Interviewer: A phenylalanine sits near one end of this largely helical site, on a ferritin-like domain-containing protein from Roseobacteraceae. The binder is a 94-residue minibinder.

The target: MKQRAALCDALCHVLGNTCRMARTTKSYEWNVEGPGAEVARQCFREQARELDDIIDPIAKQVLSLGLRPVLDYSDGVVLINPPTAHDIPELSNMVSTLRRGHKQAALSVSAALDVARDADEMPAVGFLGAMITVHRLHRHRLSLLILENR

The starting design: MRFIEKFEELVERAEQAESLEEMMEVIDDATQLSYEIMMVASSGDPSDGGDFGEYGEEINEVRNEFVDKAPDMFDDFVERQEDSDDPKKIDDDE

Here is the predicted structure of the unmutated complex.
């Protein structure tokens, strides 16, 4: 119905945002340097892996609605450029960027959750609710990372 | 143990945490628990963790209660660990 199509569209946006967050987090894992980099790298590695692990489940939600997930490969483009101080943010800026990204992702997931509720798709409601929690917990973990580096 | 009870235990652990290591363990365990909920919900099989289709709202209520309490608890913990009056944390909107 129309509500299932709206849910599929919302889930595809969630899928793309999740991929983008995972890749940004992974790029920061590769590039973090300076004081606290070892602990930060471990945190980024774990968060990127956790985001990657939910990509397939999101795609399965779309498939269960009878539609096909389509991922725009622009999110996976590896940009190769000469590194400069301008091109590699400092750790505090990496954390700020990721914290903002998780906040915005949680809002996007919340919008999809509302669509799922209107469509009476209760498994999707449960899935998306837990996904909001993961984004908020990643945000908090990032805040503690800053304290660890003091 | 039911998801509700597991989240209630995590709230207690967060409130009692005395070190960064303890708080990080709570966050990691809560993240893993949330991931388990996502996997059960994505299966669509009511037998995998109770009837998740019927209990989706109950799970959301527990999640909402945890999410409502956890930011304040974590922010309070972070503030107690900071040395300055100038808050360095960029909470939600800043």
């Amino acid at each position: 119905m129309k509500q299932r199509a709206a849910l599929c569209d919302a889930l595809c946006h969630v899928l793309g945002n999740t991929c983008r967050m995972a890749r940004t987090t992974k790029s920061y894992e590769w590039n973090v340097e300076g004081p606290g980099a070892e602990v930060a790298r471990q945190c980024f590695r774990e968060q990127a892996r956790e985001l990657d692990d939910i990509i397939d489940p999101i795609a399965k939600q779309v498939l269960s609605l009878g539609l096909r997930p389509v991922l725009d490969y622009s999110d996976g483009v590896v940009l190769i450029n000469p590194p400069t101080a301008h091109d590699i943010p400092e750790l505090s800026n990496m954390v700020s960027t990721l914290r903002r990204g998780h906040k915005q992702a949680a809002l996007s997931v919340s919008a999809a959750l509302d669509v799922a509720r209107d469509a009476d798709e209760m498994p999707a409601v449960g899935f998306l609710g837990a996904m909001i929690t993961v984004h908020r917990l990643h945000r908090h973990r990032l805040s503690l990372l800053i304290l660890e580096n003091r | 143990m039911r998801f509700i009870e597991k989240f209630e235990e995590l709230v207690e652990r967060a409130e009692q945490a005395e070190s960064l290591e303890e708080m990080m363990e709570v966050i990691d365990d809560a993240t893993q628990l949330s991931y388990e909920i996502m996997m059960v919900a994505s299966s669509g099989d009511p037998s995998d963790g109770g009837d998740f289709g019927e209990y989706g709202e109950e799970i959301n209520e527990v999640r909402n209660e945890f999410v409502d309490k956890a930011p304040d608890m974590f922010d309070d913990f972070v503030e107690r660990q900071e040395d300055s009056d100038d808050p360095k944390k960029i909470d939600d909107d800043e």

How does the binder meet that phenylalanine?

Designer: It covers the target's F127 with M38, A41 and S42 from its second helix, while its third helix runs alongside. All structures and outcomes here are computed, and no experiment supports them.

Interviewer: What does E82→R do, in a binder loop?

Designer: The ranking holds steady. The glutamate lies against the target's R150, whereas arginine rests on L147, and the binder's D28 gains a salt bridge to R141. The charge reversal is not kept.

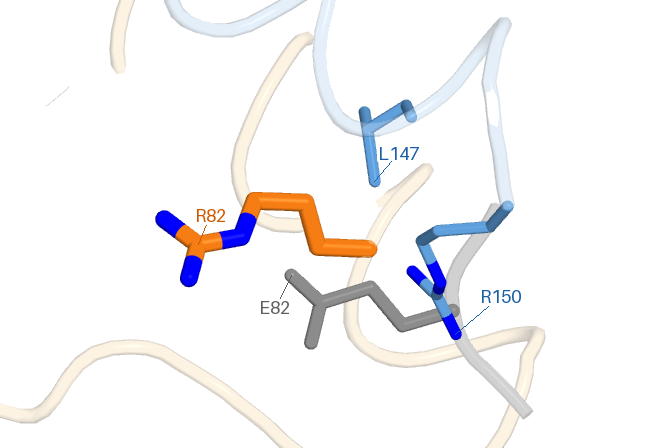
E82→R near target L147 and R150, with the old side chain gray, the new orange and target residues blue. In every panel, a dashed line is a polar contact in that particular model; some don't hold up in repeat predictions, and the text doesn't count them.

Interviewer: And Y35→I, in the second helix?

Designer: That gives a large predicted gain and becomes the working design. Tyrosine lies against the target's D53 and I54, isoleucine against E50 and I54. The binder's Q32 gains a hydrogen bond to E50 and D28 bridges to R141, though M39 leaves P57. A compact, branched side chain probably lets the helix settle better than a ring does.

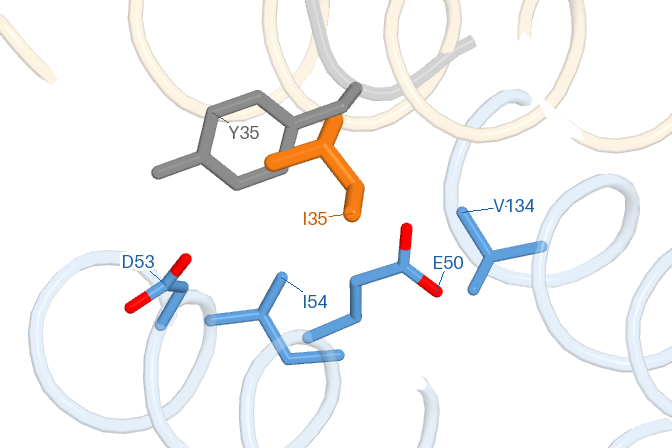
Y35→I with target E50, D53, I54 and V134.

Interviewer: What about M24→I in that helix, with I90→L in a loop?

Designer: The pair is predicted to be tolerated, without benefit, and is set aside. Isoleucine covers the target's R141, L144 and E148 just as methionine does. Position 90 loses touch with I146 and the D28 salt bridge goes, while the binder's F66, V78 and E82 gain contacts.

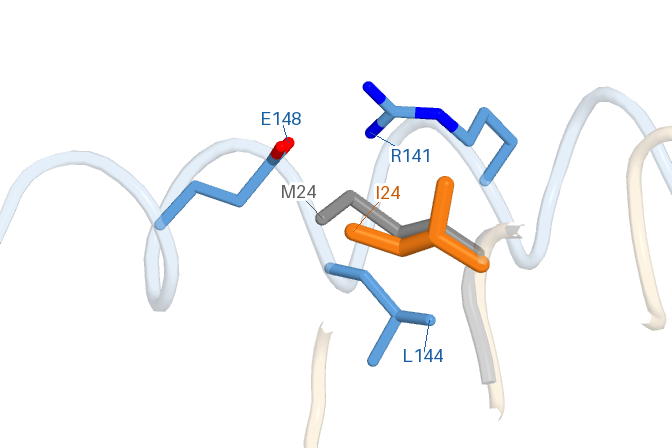
M24→I with target R141, L144 and E148.

Interviewer: Suppose M24→I comes with P71→L, in the third helix.

Designer: This variant ranks higher, and both replacements are kept. Position 24 retains its partners. Proline only grazes the target's R136 and H140, but leucine packs against H140. The binder's D68 gains a salt bridge to R136, while L20 and I27 shed some packing. Removing proline may steady the helix, though neither replacement is tested alone.

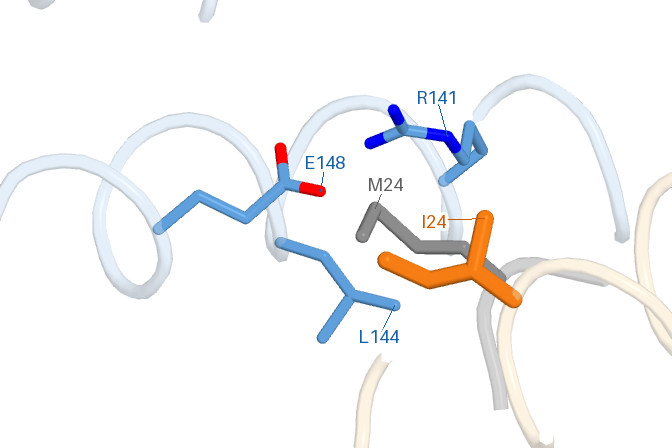
M24→I beside target R141, L144 and E148.

Interviewer: How does S34→A fare, in the second helix?

Designer: It ranks level with the working design, so serine stays. Serine brushes the target's A130, T133 and V134, and alanine sits against T133. The hydroxyl seems dispensable.

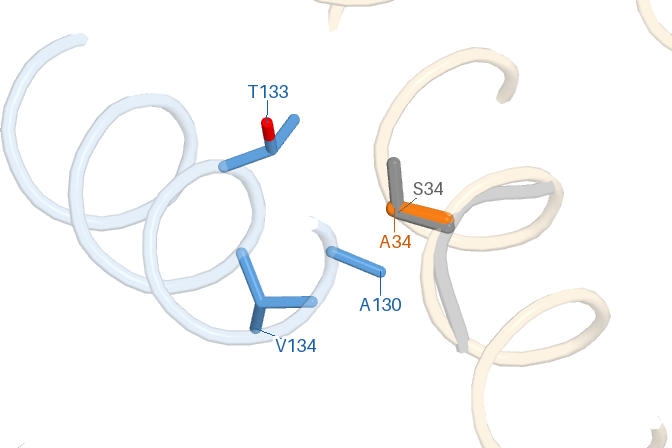
S34→A with target A130, T133 and V134.

Interviewer: And I90→L by itself?

Designer: The prediction is essentially unchanged, and we keep isoleucine. Neither side chain makes lasting contact with the target here.

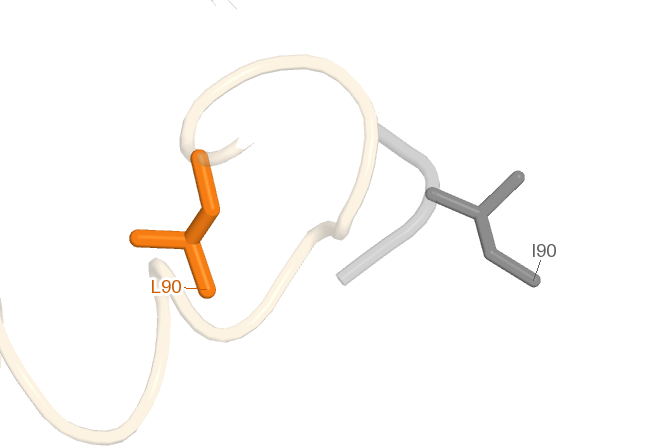
I90→L, with the old binder overlaid on the new pose and no target residue close enough to draw.

Interviewer: What happens with I27→M, in the second helix?

Designer: There is no clear predicted gain or loss. Isoleucine presses on the target's L137, while the more flexible methionine only skims L137 and H140. New contacts from the binder's T31 and S34 may compensate, although I24 leaves E148. I27 remains.

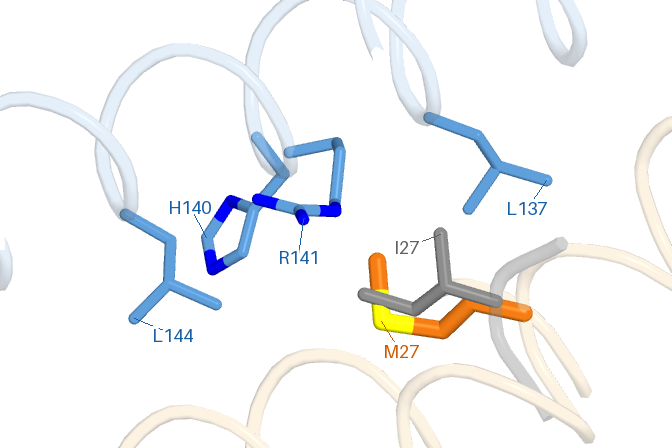
I27→M with target L137, H140, R141 and L144.

Interviewer: And F74→L, in the third helix?

Designer: It is predicted to bind about as well, and is not adopted. The ring lies against the target's H140 and L144, whereas the smaller leucine hardly reaches H140. The contacts don't explain why that costs so little.

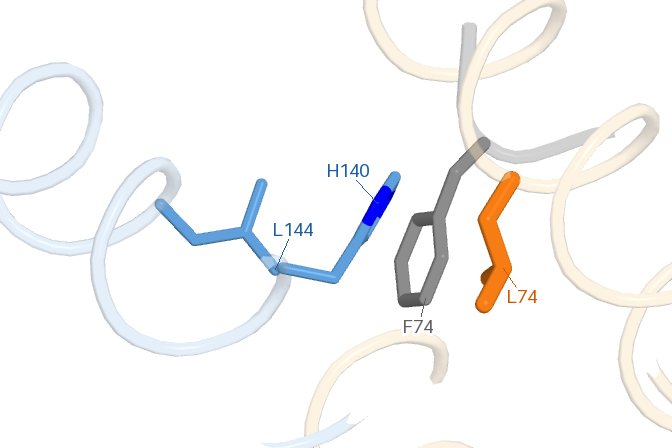
F74→L with target H140 and L144.

Interviewer: What does F52→W do in that helix?

Designer: The modelled interface is about as good as before. Phenylalanine hovers near the target's M122, P123 and G126, and the larger tryptophan packs against P123. The closer contact brings no evident benefit, so F52 stays.

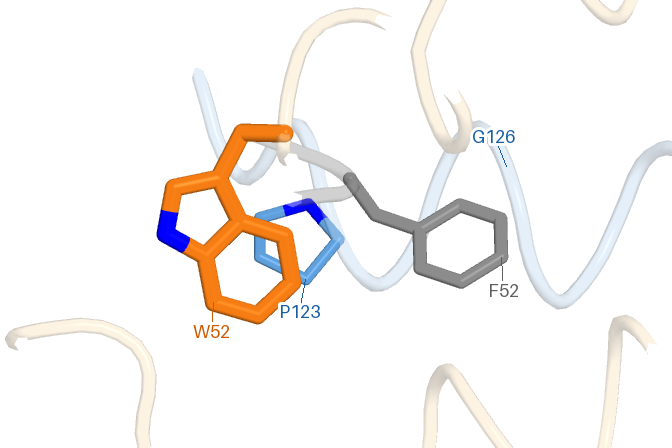
F52→W with target P123 and G126.

Interviewer: How about A30→G, in the second helix?

Designer: It is predicted to be neutral. Both residues only graze the target's L137, so the methyl group probably contributes little. We keep alanine.

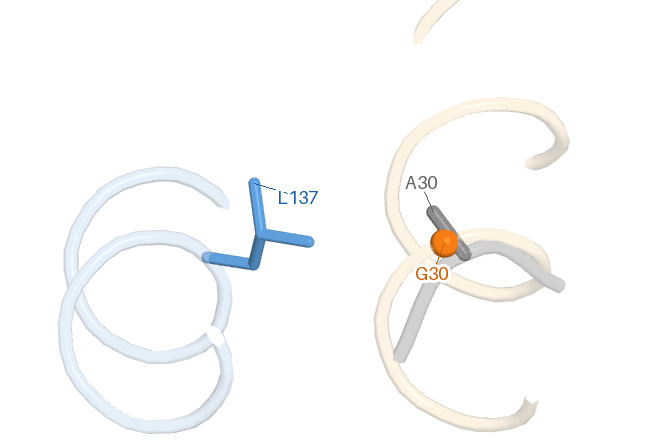
A30→G with target L137.

Interviewer: And M38→L together with L71→R?

Designer: The modelled interface deteriorates, and both are dropped. Leucine keeps methionine's target partners, I54, F127, A130 and M131, and arginine still lies on H140. The binder's I35 loses I54, despite added packing from L20, M39 and F66. Leucine may fit less readily than flexible methionine, or the new charge may sit badly near the target's R136, but this variant cannot separate the two.

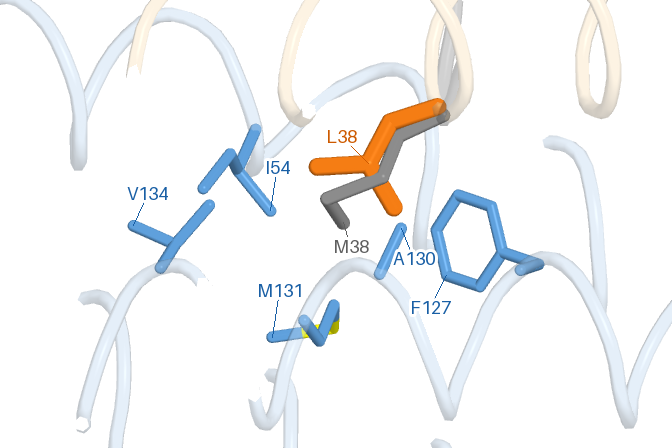
M38→L with target I54, F127, A130, M131 and V134.

Interviewer: What comes of I35→F?

Designer: It is predicted to bind worse, so isoleucine stays. Both touch the target's E50 and I54, and the variant even adds a hydrogen bond from the binder's D75 to H140. Since tyrosine also trails isoleucine, I infer that an aromatic ring's bulk or shape suits this spot poorly.

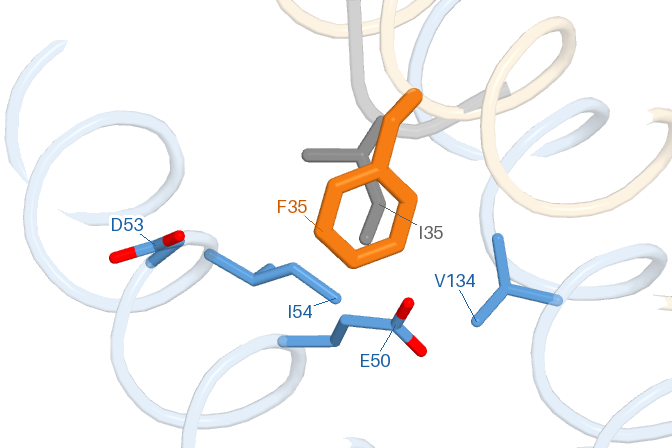
I35→F with target E50, D53, I54 and V134.

Interviewer: And R63→Q, in the third helix?

Designer: The replacement is predicted to be advantageous and joins the working design. Glutamine keeps arginine's packing on the target's A130 and T133 and its hydrogen bond to T133, but gives up G129, including a backbone hydrogen bond. Elsewhere, the binder's L20 reaches L147, I27 reaches H140 and D28 bridges to R141, while V78 leaves L147. A shorter, neutral side chain may fit more easily against this arginine-bearing helix.

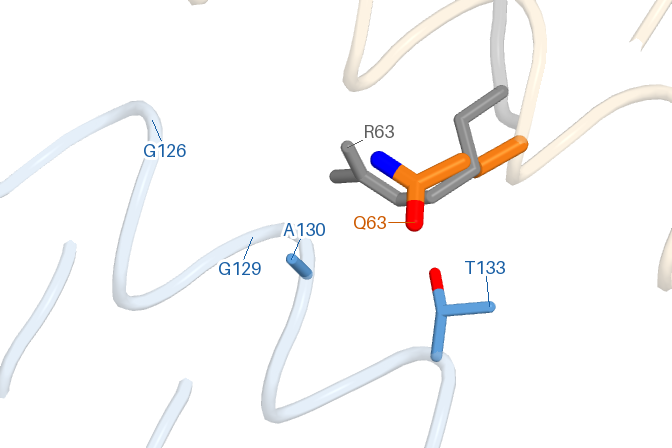
R63→Q with target G126, G129, A130 and T133.

Interviewer: What if S34→A and I90→L are combined?

Designer: The ranking hardly moves, and neither is kept. Serine and alanine both rest on the target's T133, and position 90 has no stable partner either way.

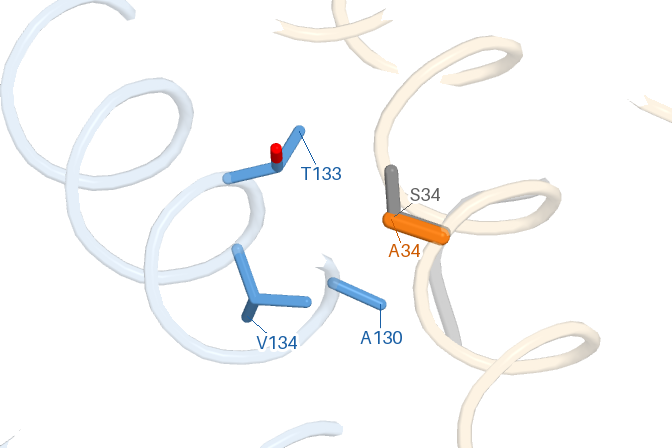
S34→A beside target A130, T133 and V134.

Interviewer: And E94→D, at the binder's C-terminus?

Designer: That comes out even in the predictions, so E94 remains. Glutamate has no persistent target contact, and aspartate, shorter but equally charged, only brushes R136. The binder's I90 picks up S143 without apparent benefit.

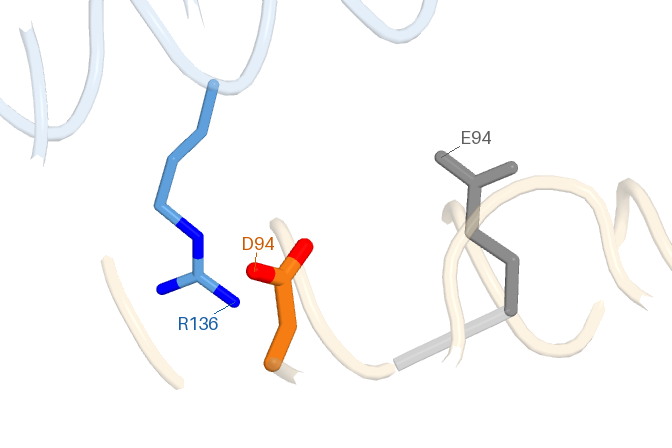
E94→D near target R136, with the old binder overlaid on the new pose.

Interviewer: Which design is best overall?

Designer: The one carrying Y35→I, M24→I, P71→L and R63→Q. It ranks far higher than the start, with a confidently predicted interface.

Its sequence: MRFIEKFEELVERAEQAESLEEMIEVIDDATQLSIEIMMVASSGDPSDGGDFGEYGEEINEVQNEFVDKALDMFDDFVERQEDSDDPKKIDDDE

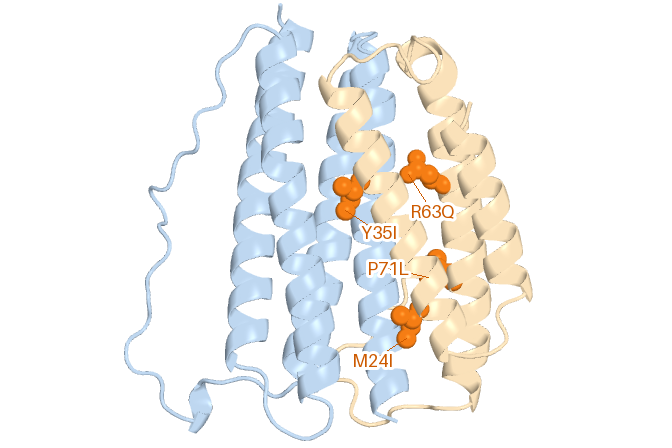
The final complex, with the target pale blue, the binder pale orange and side chains that differ from the start as orange spheres.

Interviewer: So what does this target want from a binder?

Designer: The predictions favor a hydrophobic strip with polar edges. The binder's M38 and I35 cover the patch around the target's I54 and F127, with compact, branched isoleucine preferred at 35. Nonpolar side chains at binder positions 20, 24, 27, 66, 71 and 74 follow the target's L137, H140, L144 and L147, and several tolerate substitution. At 63, neutral glutamine is favored over arginine for hydrogen bonding to T133. Around the edges, the binder's E57, D28 and D68 pair with the target's R117, R141 and R136, although their individual value is untested.

The predictions argue against tyrosine or phenylalanine at 35, and against combining leucine at 38 with arginine at 71. The loop replacements tried offer little, and an extra contact alone is no sign of better predicted binding.